Antibody recognition of a helical face on a HEPN domain-containing protein

The target is a HEPN domain-containing protein, and the chain studied is MPDHAAEGARWFRQAERDLEDASFNKQGQRYNVACFLSQQAAEKAIKAFLYRRGAEDVWGISLIDLCEDAKLFEMFFDTIKAEARQLDKYYDITRYPTFLPGGIPAEAFDDVDAERAIELAGIVIEFVGPRVA

The binder is an antibody Fv, a heavy and a light variable domain, and its starting sequence is VH: EVQLQESGPSLVKPSQTLSLTCSVTGDTRFSNFVSWIRKFPGNKLEYMGYINVISLTYYHPSLKSRISITRDTSKNQYYLQLNSVTTEDTATYYCASEYKGVWGAGTTVTVSS VL: DIVLTQSPATLSVTPGDSVSLSCRASQSIYNELHWYQQKSHESPRLLIKYASELASGIPSRFSGSGSGTDFTLSINSVETEDFGMYFCQQQILRIKTFGGGTKLEIK

Predicted structure:
Amino acid sequence: MPDHAAEGARWFRQAERDLEDASFNKQGQRYNVACFLSQQAAEKAIKAFLYRRGAEDVWGISLIDLCEDAKLFEMFFDTIKAEARQLDKYYDITRYPTFLPGGIPAEAFDDVDAERAIELAGIVIEFVGPRVA
Amino acid sequence: EVQLQESGPSLVKPSQTLSLTCSVTGDTRFSNFVSWIRKFPGNKLEYMGYINVISLTYYHPSLKSRISITRDTSKNQYYLQLNSVTTEDTATYYCASEYKGVWGAGTTVTVSS
Amino acid sequence: DIVLTQSPATLSVTPGDSVSLSCRASQSIYNELHWYQQKSHESPRLLIKYASELASGIPSRFSGSGSGTDFTLSINSVETEDFGMYFCQQQILRIKTFGGGTKLEIK
């Protein structure tokens, strides 16, 4: 018997932890890490919803695509799609010098970037939480 | 299951600060998003504000200058402060888990001389 | 601000009757409406979430319908334990608002 409620809850708890860790890293001036963890928090939150609704083996990393998948169960994921989309870029550019013309990701982001990323991830988590709980 | 309980004084004098505590017990897995709501005499409900998982707060505009919501995660407690109260702040005060939609039992606060 | 208008303010019925309670929003809130029941000396209890989804543990005689601006809570065959206050609540905005309530009382 699949326990969709338990799977959704554990993915959601990790999403919350990633957002807590994003906030912690912003306070420590690790802005690229804060942005990355904000993307991870939102990704895990949307996956928590999908698992709560009975999806299996959810593999996507694109927040837009995950929101489209979530709309099969809850059309109002459209209301957070614009916020989630703004986080998609932080999956790669926060970690790999390949995506920069020069320098390193650790030096390419500032507190404004991190603050915005955290706010956007918070919107996603606040939307998803009641739908997973 | 999650349980919420409000505590604090039942009588507060005008111009003082109302301070209430919400204690969260039981299944606390979805307890990181807590709001405060009050019910006035006459059964009108007002959503006062909330605090989220990273302690960011959002308040009703009419209360923004005098409300403060805080938390202590190690104790699973959430706090409401309302400054400069008047008799119009007399109400039953509730805390609620936003994720679960579960409310505390409520505590009645009278603001009177 | 989103204003929720509930009607009627009071509904007097005999147990066994079927009733409908109305909640009208001042602007579209899609399906982002919850219904709560509050009996005397108790905290509010979630009945219906997202306009039509029955909350856990709620008897099937309760149902919700509507979207946009017009919402209805229906109780099929009212039981004596159902008397009390009913509130609708929008959650589309961060700061929620509630309707003024409908009192369901025994005739």

HEPN domains are small helical bundles. The site here lies mostly on helices and ends in a short C-terminal loop. It mixes nonpolar residues (A9, F12, L19, F76, I123, P130, V132) with acids (E16, E20, E126) and the basic R131. Binder residues carry the prefix H: or L: for heavy or light chain and are numbered sequentially along each chain; residues without a prefix belong to the target.

In the starting model, H:F30 lies against A9, F12, V132 and A133, while H:Y99 covers F12, G129 and P130 and hydrogen-bonds to E16. H:Y50 and H:N52 hydrogen-bond to E126, and L:R94 forms a salt bridge with it. H:V53 and H:I54 meet the helix around E16 to S23. On the light chain, L:Y30 and L:N31 contact F76, L:Y50 rests on R131, and L:E32 pairs with R131 through charge. Every structure and every outcome described here is computed, not measured, so real binding remains unknown.

The first candidate carries L:Y50D, in the second light-chain loop, where the tyrosine rests on R131. It is predicted to diminish binding severely, and the parent sequence stays as it was. The model no longer settles on a dependable placement, so no new contacts can be read. Aspartate could attract R131, but it is smaller and has no ring, and the likely reading is that the lost aromatic surface matters more.

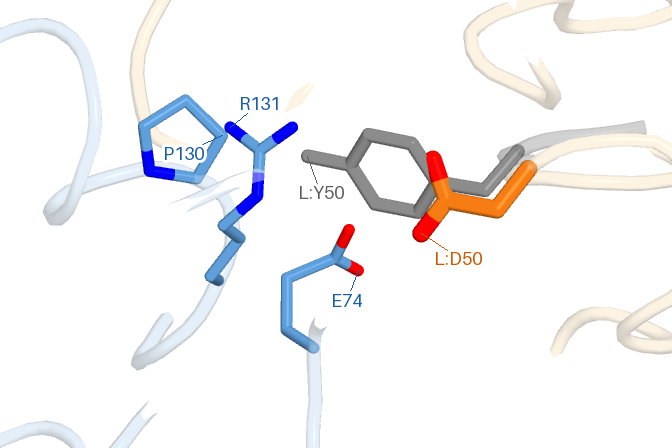
L:Y50D, with the old side chain in gray, the new one in orange and target residues E74, P130 and R131 in blue. Only one of the repeated predictions is pictured each time, with dashes for its possible hydrogen bonds; the discussion ignores those that don't recur across predictions.

The next mutation is H:Y99R, in the third heavy-chain loop. The tyrosine touches F12, G129 and P130 and hydrogen-bonds to E16. The candidate ranks far lower than the parent sequence, which is kept. Its binding arrangement is not reliably predicted. Arginine is charged where the tyrosine met a largely nonpolar surface, which probably costs more than any attraction to E16 returns.

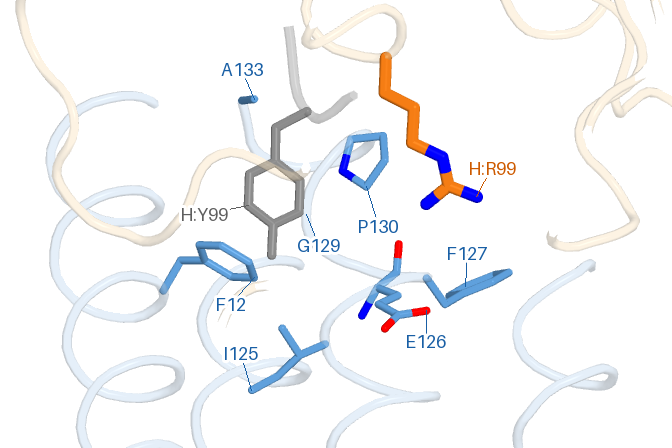
H:Y99R beside target residues F12, E126, G129 and P130.

H:F30V changes the first heavy-chain loop, where the phenylalanine lies against A9, F12, V132 and A133. The predicted effect is strongly negative, and the mutation is not carried forward. No trustworthy interface remains to inspect. Valine is also nonpolar, so the loss of size and of the aromatic ring is the likelier cause.

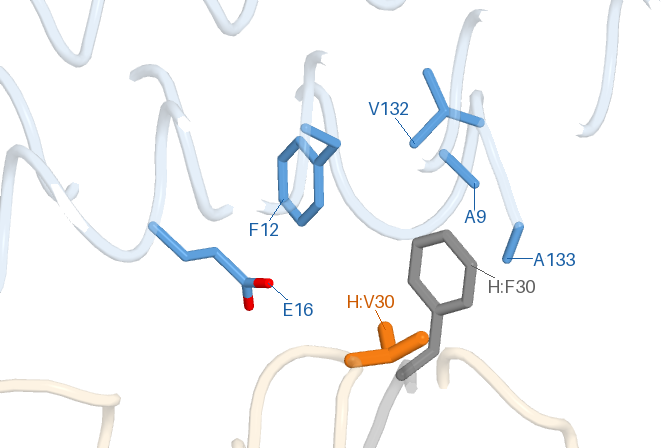
H:F30V beside target residues A9, F12, V132 and A133.

In the second heavy-chain loop, H:N52R replaces an asparagine that hydrogen-bonds to E126. This candidate is expected to be a much weaker binder, so the parent sequence stands. The modelled complex loses its definition. A positive charge might seem welcome beside an acid, but arginine is far larger than asparagine, and its bulk may not be accommodated here.

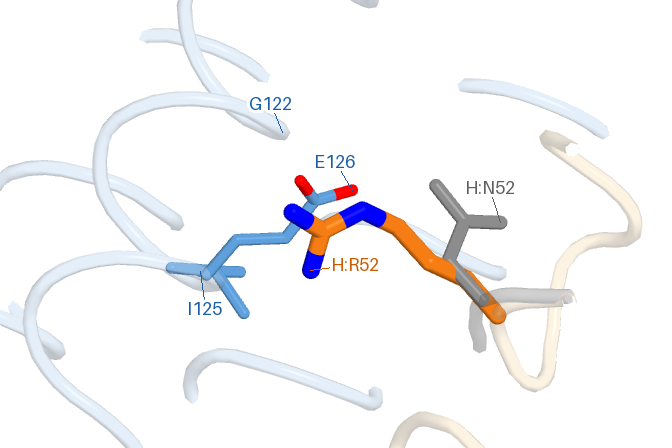
H:N52R beside target residues G122, I125 and E126.

L:R94G, in the third light-chain loop, removes an arginine that contacts I123 and forms a salt bridge with E126. The modelled interaction gets far weaker, and the parent sequence is retained. Again there is no dependable placement. Glycine has no side chain with which to replace either the charge or the reach of arginine, which plausibly explains the fall.

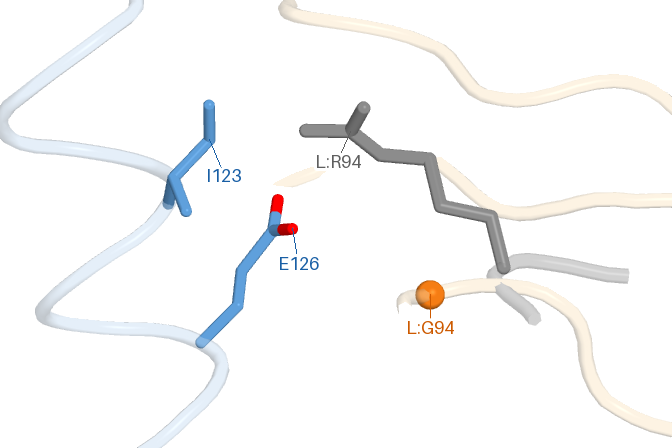
L:R94G beside target residues I123 and E126.

H:N32Y alters the first heavy-chain loop at an asparagine that makes only slight contact with E16. The candidate ranks far lower and is set aside. The model gives no clear view of where the tyrosine would go. Its much greater size is a reasonable suspect at a position where a small side chain sits close to the target.

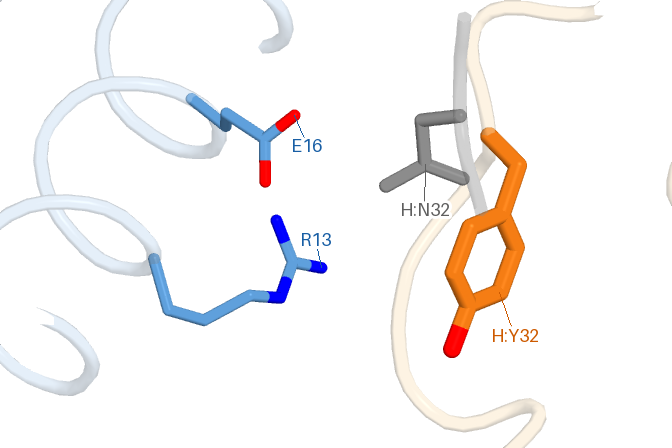
H:N32Y beside target residues R13 and E16.

L:Y30V is made in the first light-chain loop, where the tyrosine contacts F76. The candidate is expected to bind about as well as the parent sequence, which remains the reference. Valine still touches F76, and elsewhere H:K100 picks up a contact with A133. A smaller nonpolar side chain seems sufficient to maintain this contact.

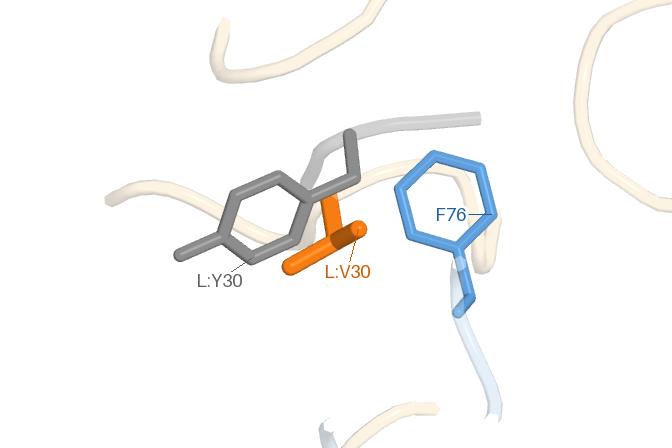
L:Y30V beside target residue F76.

Another candidate combines H:Y99W, L:Y30E and L:R94K. The parent residues contact, in turn, the F12, G129 and P130 surface with E16; F76; and I123 with E126. Together the mutations are predicted to diminish binding severely, and none is kept. The interface is no longer confidently modelled. Because the three arrive together, the loss cannot be assigned to the tryptophan, the glutamate or the lysine.

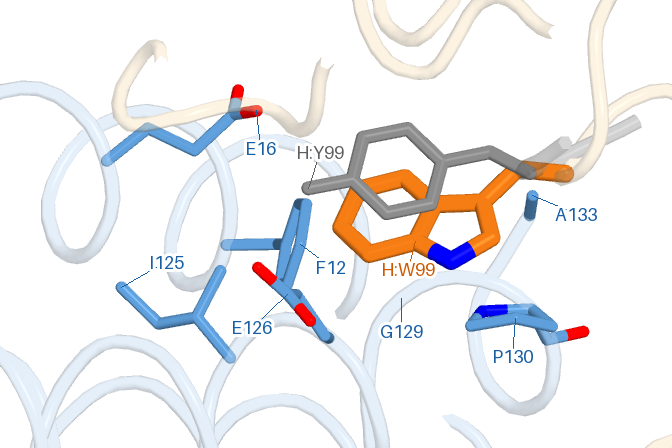
H:Y99W, one of three mutations in this candidate, beside target residues F12, E16, G129 and P130.

H:E98H sits next to H:Y99 in the third heavy-chain loop, where the glutamate only grazes P130. This candidate ranks higher and becomes the new parent sequence. The histidine touches P130 no more than the glutamate did, but H:N32 now hydrogen-bonds to E16. Removing a negative charge from a loop that faces an acid-bearing surface may help, although the direct contacts at this position do not show it.

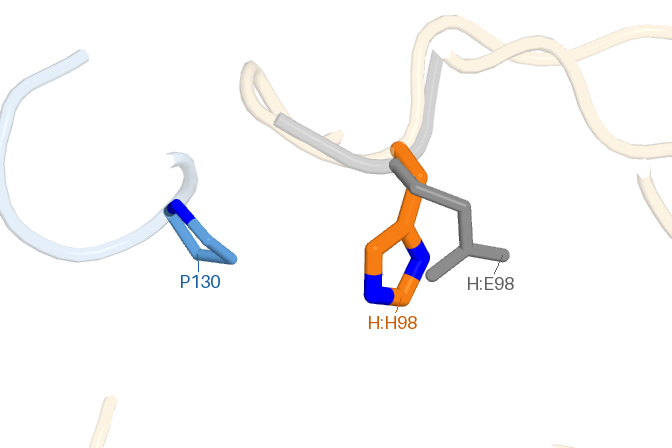
H:E98H beside target residue P130.

On this new parent, H:Y99D revisits the tyrosine that covers F12, G129 and P130. The modelled interaction gets much weaker, and the mutation is dropped. The placement becomes unreliable, as it did with arginine. Aspartate is small and charged, a poor substitute for an aromatic ring over a nonpolar surface, and its negative charge would also be unwelcome near E16 and E126.

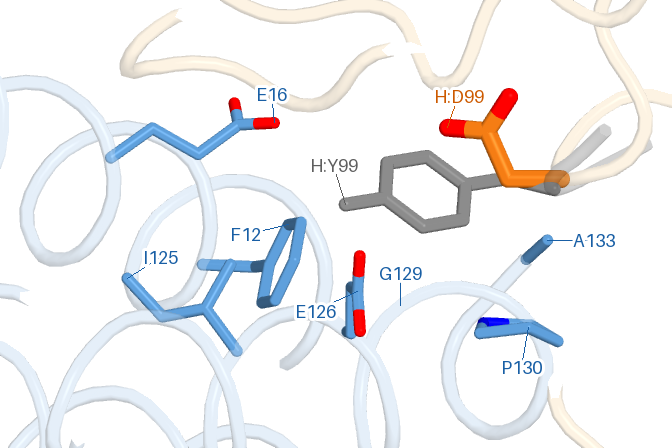
H:Y99D beside target residues F12, E16, E126, G129 and P130.

H:K100I replaces a lysine that contacts A133 from the third heavy-chain loop. The predicted effect is close to neutral, so the parent sequence does not change. Isoleucine keeps the contact with A133. The lysine's charge appears to contribute little here, which fits the absence of any charged partner among its contacts.

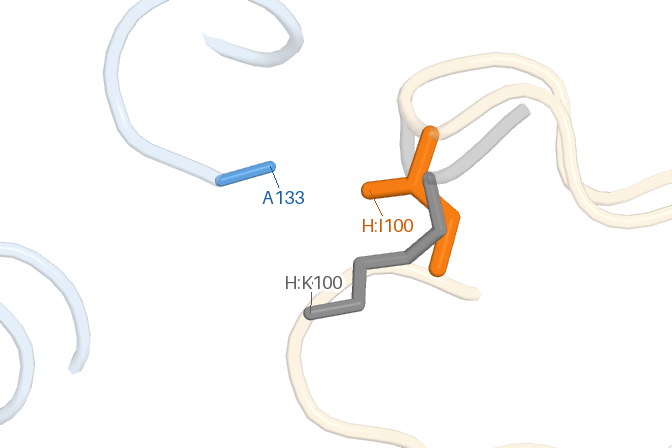
H:K100I beside target residue A133.

H:F30Q returns to the phenylalanine that lies against A9, F12, V132 and A133. The candidate is expected to be a far weaker binder and is not adopted. No confident interface survives. Glutamine is polar and lacks the ring; since valine failed here too, the prediction seems to depend on a large aromatic side chain.

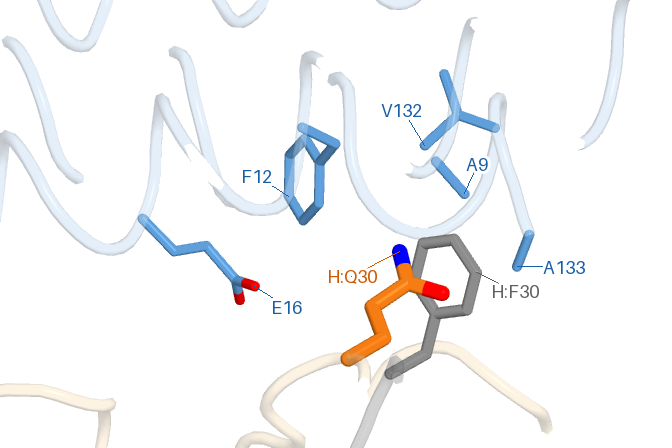
H:F30Q beside target residues A9, F12, V132 and A133.

Three mutations come together in the next candidate: H:F33V, H:L56K and L:Q91A. In the parent sequence H:F33 contacts E126, H:L56 has no steady target contact, and L:Q91 touches P130. The combination is predicted to boost binding, and all three are carried forward. The valine and the alanine hold no steady contact, while H:K56 forms a salt bridge with E119. That opposite-charge pairing is a plausible contributor, but the model does not separate the three effects.

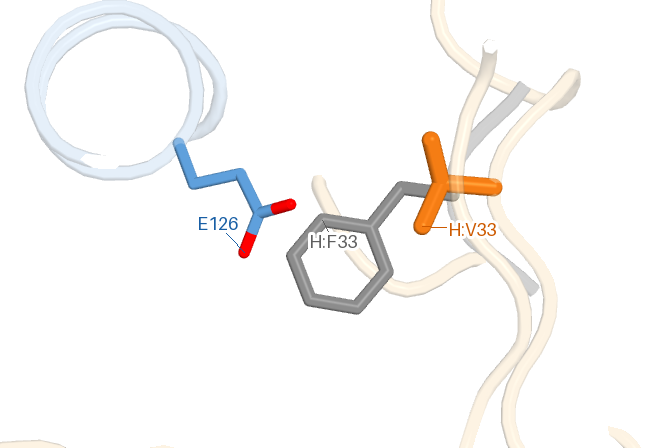
H:F33V, one of three mutations in this candidate, beside target residue E126.

H:Y99L tests the same tyrosine again, which in the current parent sequence contacts F12, E126, G129 and P130. The candidate ranks lower, though it does not collapse as the charged replacements did, and the parent sequence is kept. Leucine still covers F12, G129 and P130 but loses E126, and H:V53 loses its contact with E16. Nonpolar character seems to preserve part of the role, while the missing aromatic ring likely accounts for some of the deficit.

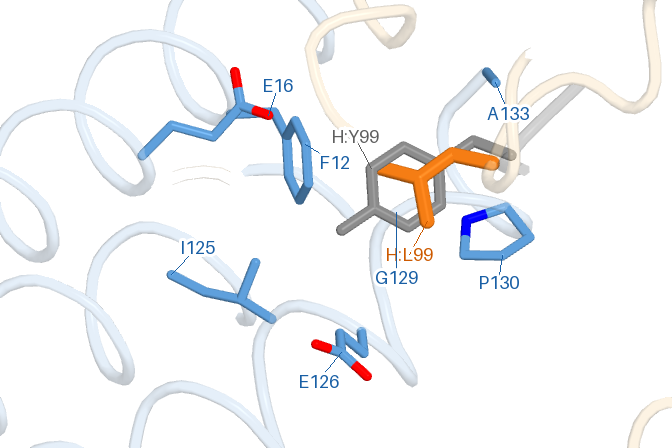
H:Y99L beside target residues F12, E126, G129 and P130.

L:Y30W enlarges the aromatic side chain that contacts F76 and T79. It brings no real change in predicted binding, and the parent sequence stays. Tryptophan touches the same two residues, so the additional size seems to find nothing new to use.

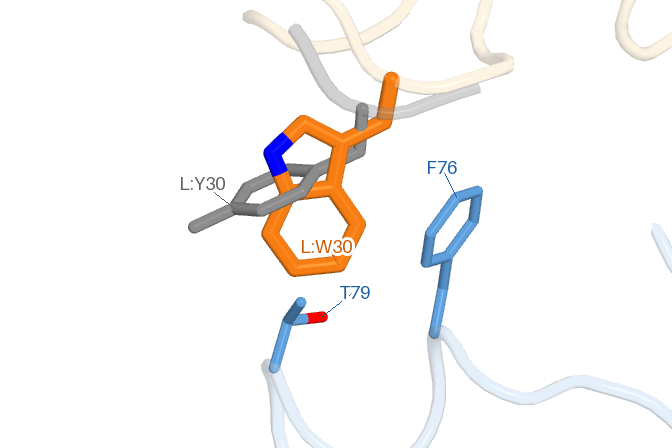
L:Y30W beside target residues F76 and T79.

H:K100T replaces the lysine that, in this parent sequence, only brushes A133. The modelled interaction gets stronger, and the mutation is carried forward. Threonine touches A133 just as lightly, while H:R29 gains a contact with A9. Loss of charge alone is not a satisfying explanation, because isoleucine removed it without benefit in an earlier parent; the contacts leave the cause open.

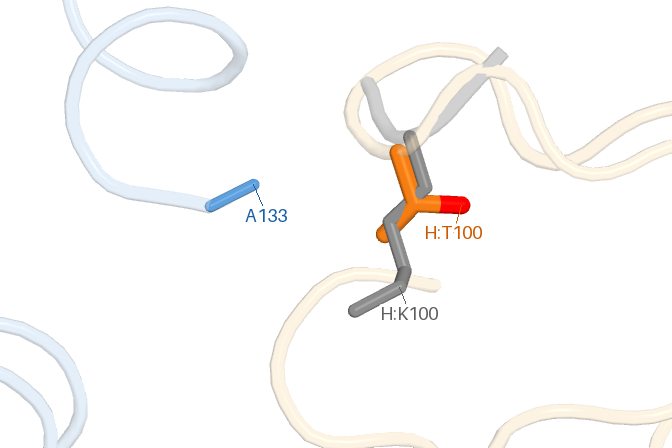
H:K100T beside target residue A133.

That candidate is the best of the series. It combines H:E98H, H:F33V, H:L56K, L:Q91A and H:K100T, and it ranks far above the starting design. Its sequence is VH: EVQLQESGPSLVKPSQTLSLTCSVTGDTRFSNVVSWIRKFPGNKLEYMGYINVISKTYYHPSLKSRISITRDTSKNQYYLQLNSVTTEDTATYYCASHYTGVWGAGTTVTVSS VL: DIVLTQSPATLSVTPGDSVSLSCRASQSIYNELHWYQQKSHESPRLLIKYASELASGIPSRFSGSGSGTDFTLSINSVETEDFGMYFCQQAILRIKTFGGGTKLEIK

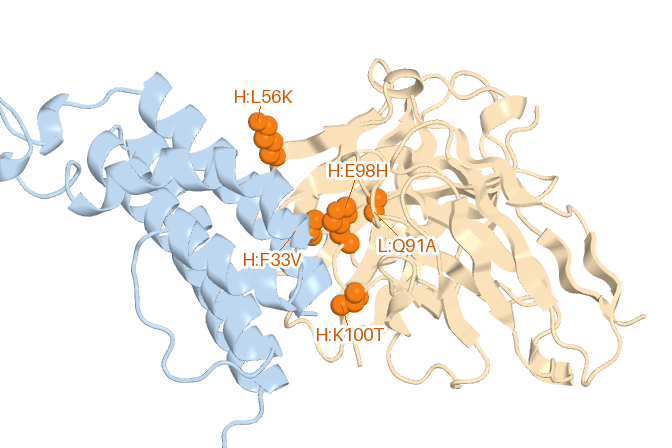
The whole final complex, with the target in pale blue, the binder in pale orange and the side chains that differ from the start as orange spheres.

The final model is confident and keeps the original framework of contacts. It adds the H:N32 hydrogen bond to E16, the H:R29 contact with A9, and a hydrogen bond from L:Y50 to R131. The H:K56 salt bridge with E119 is not among its listed contacts, so that pairing deserves caution.

For this target, the predictions favor large aromatic side chains at H:F30 and H:Y99, over the nonpolar surface formed by A9, F12, P130 and V132. At H:Y99, charge is predicted to be very costly and leucine only a partial substitute; tryptophan was never tested alone. The predictions also favor keeping the tyrosine at L:Y50 against R131, the arginine at L:R94 opposite E126, and the small asparagines at H:N32 and H:N52, where the larger replacements tried fared badly.

Other positions look more forgiving. L:Y30 tolerates valine or tryptophan beside F76, while glutamate there was tried only in a failed combination. H:K100 accepts isoleucine and gains from threonine, and histidine is preferred to glutamate at H:E98. The benefit of H:F33V, H:L56K and L:Q91A belongs to the group until each is tested alone. H:V53, H:I54 and L:E32 also make contacts in the final model, but no mutation probed them. Overall, the predictions favor preserving the aromatic anchors and the partners of E16 and E126, and avoiding charge over the nonpolar surface or added bulk at the small polar positions.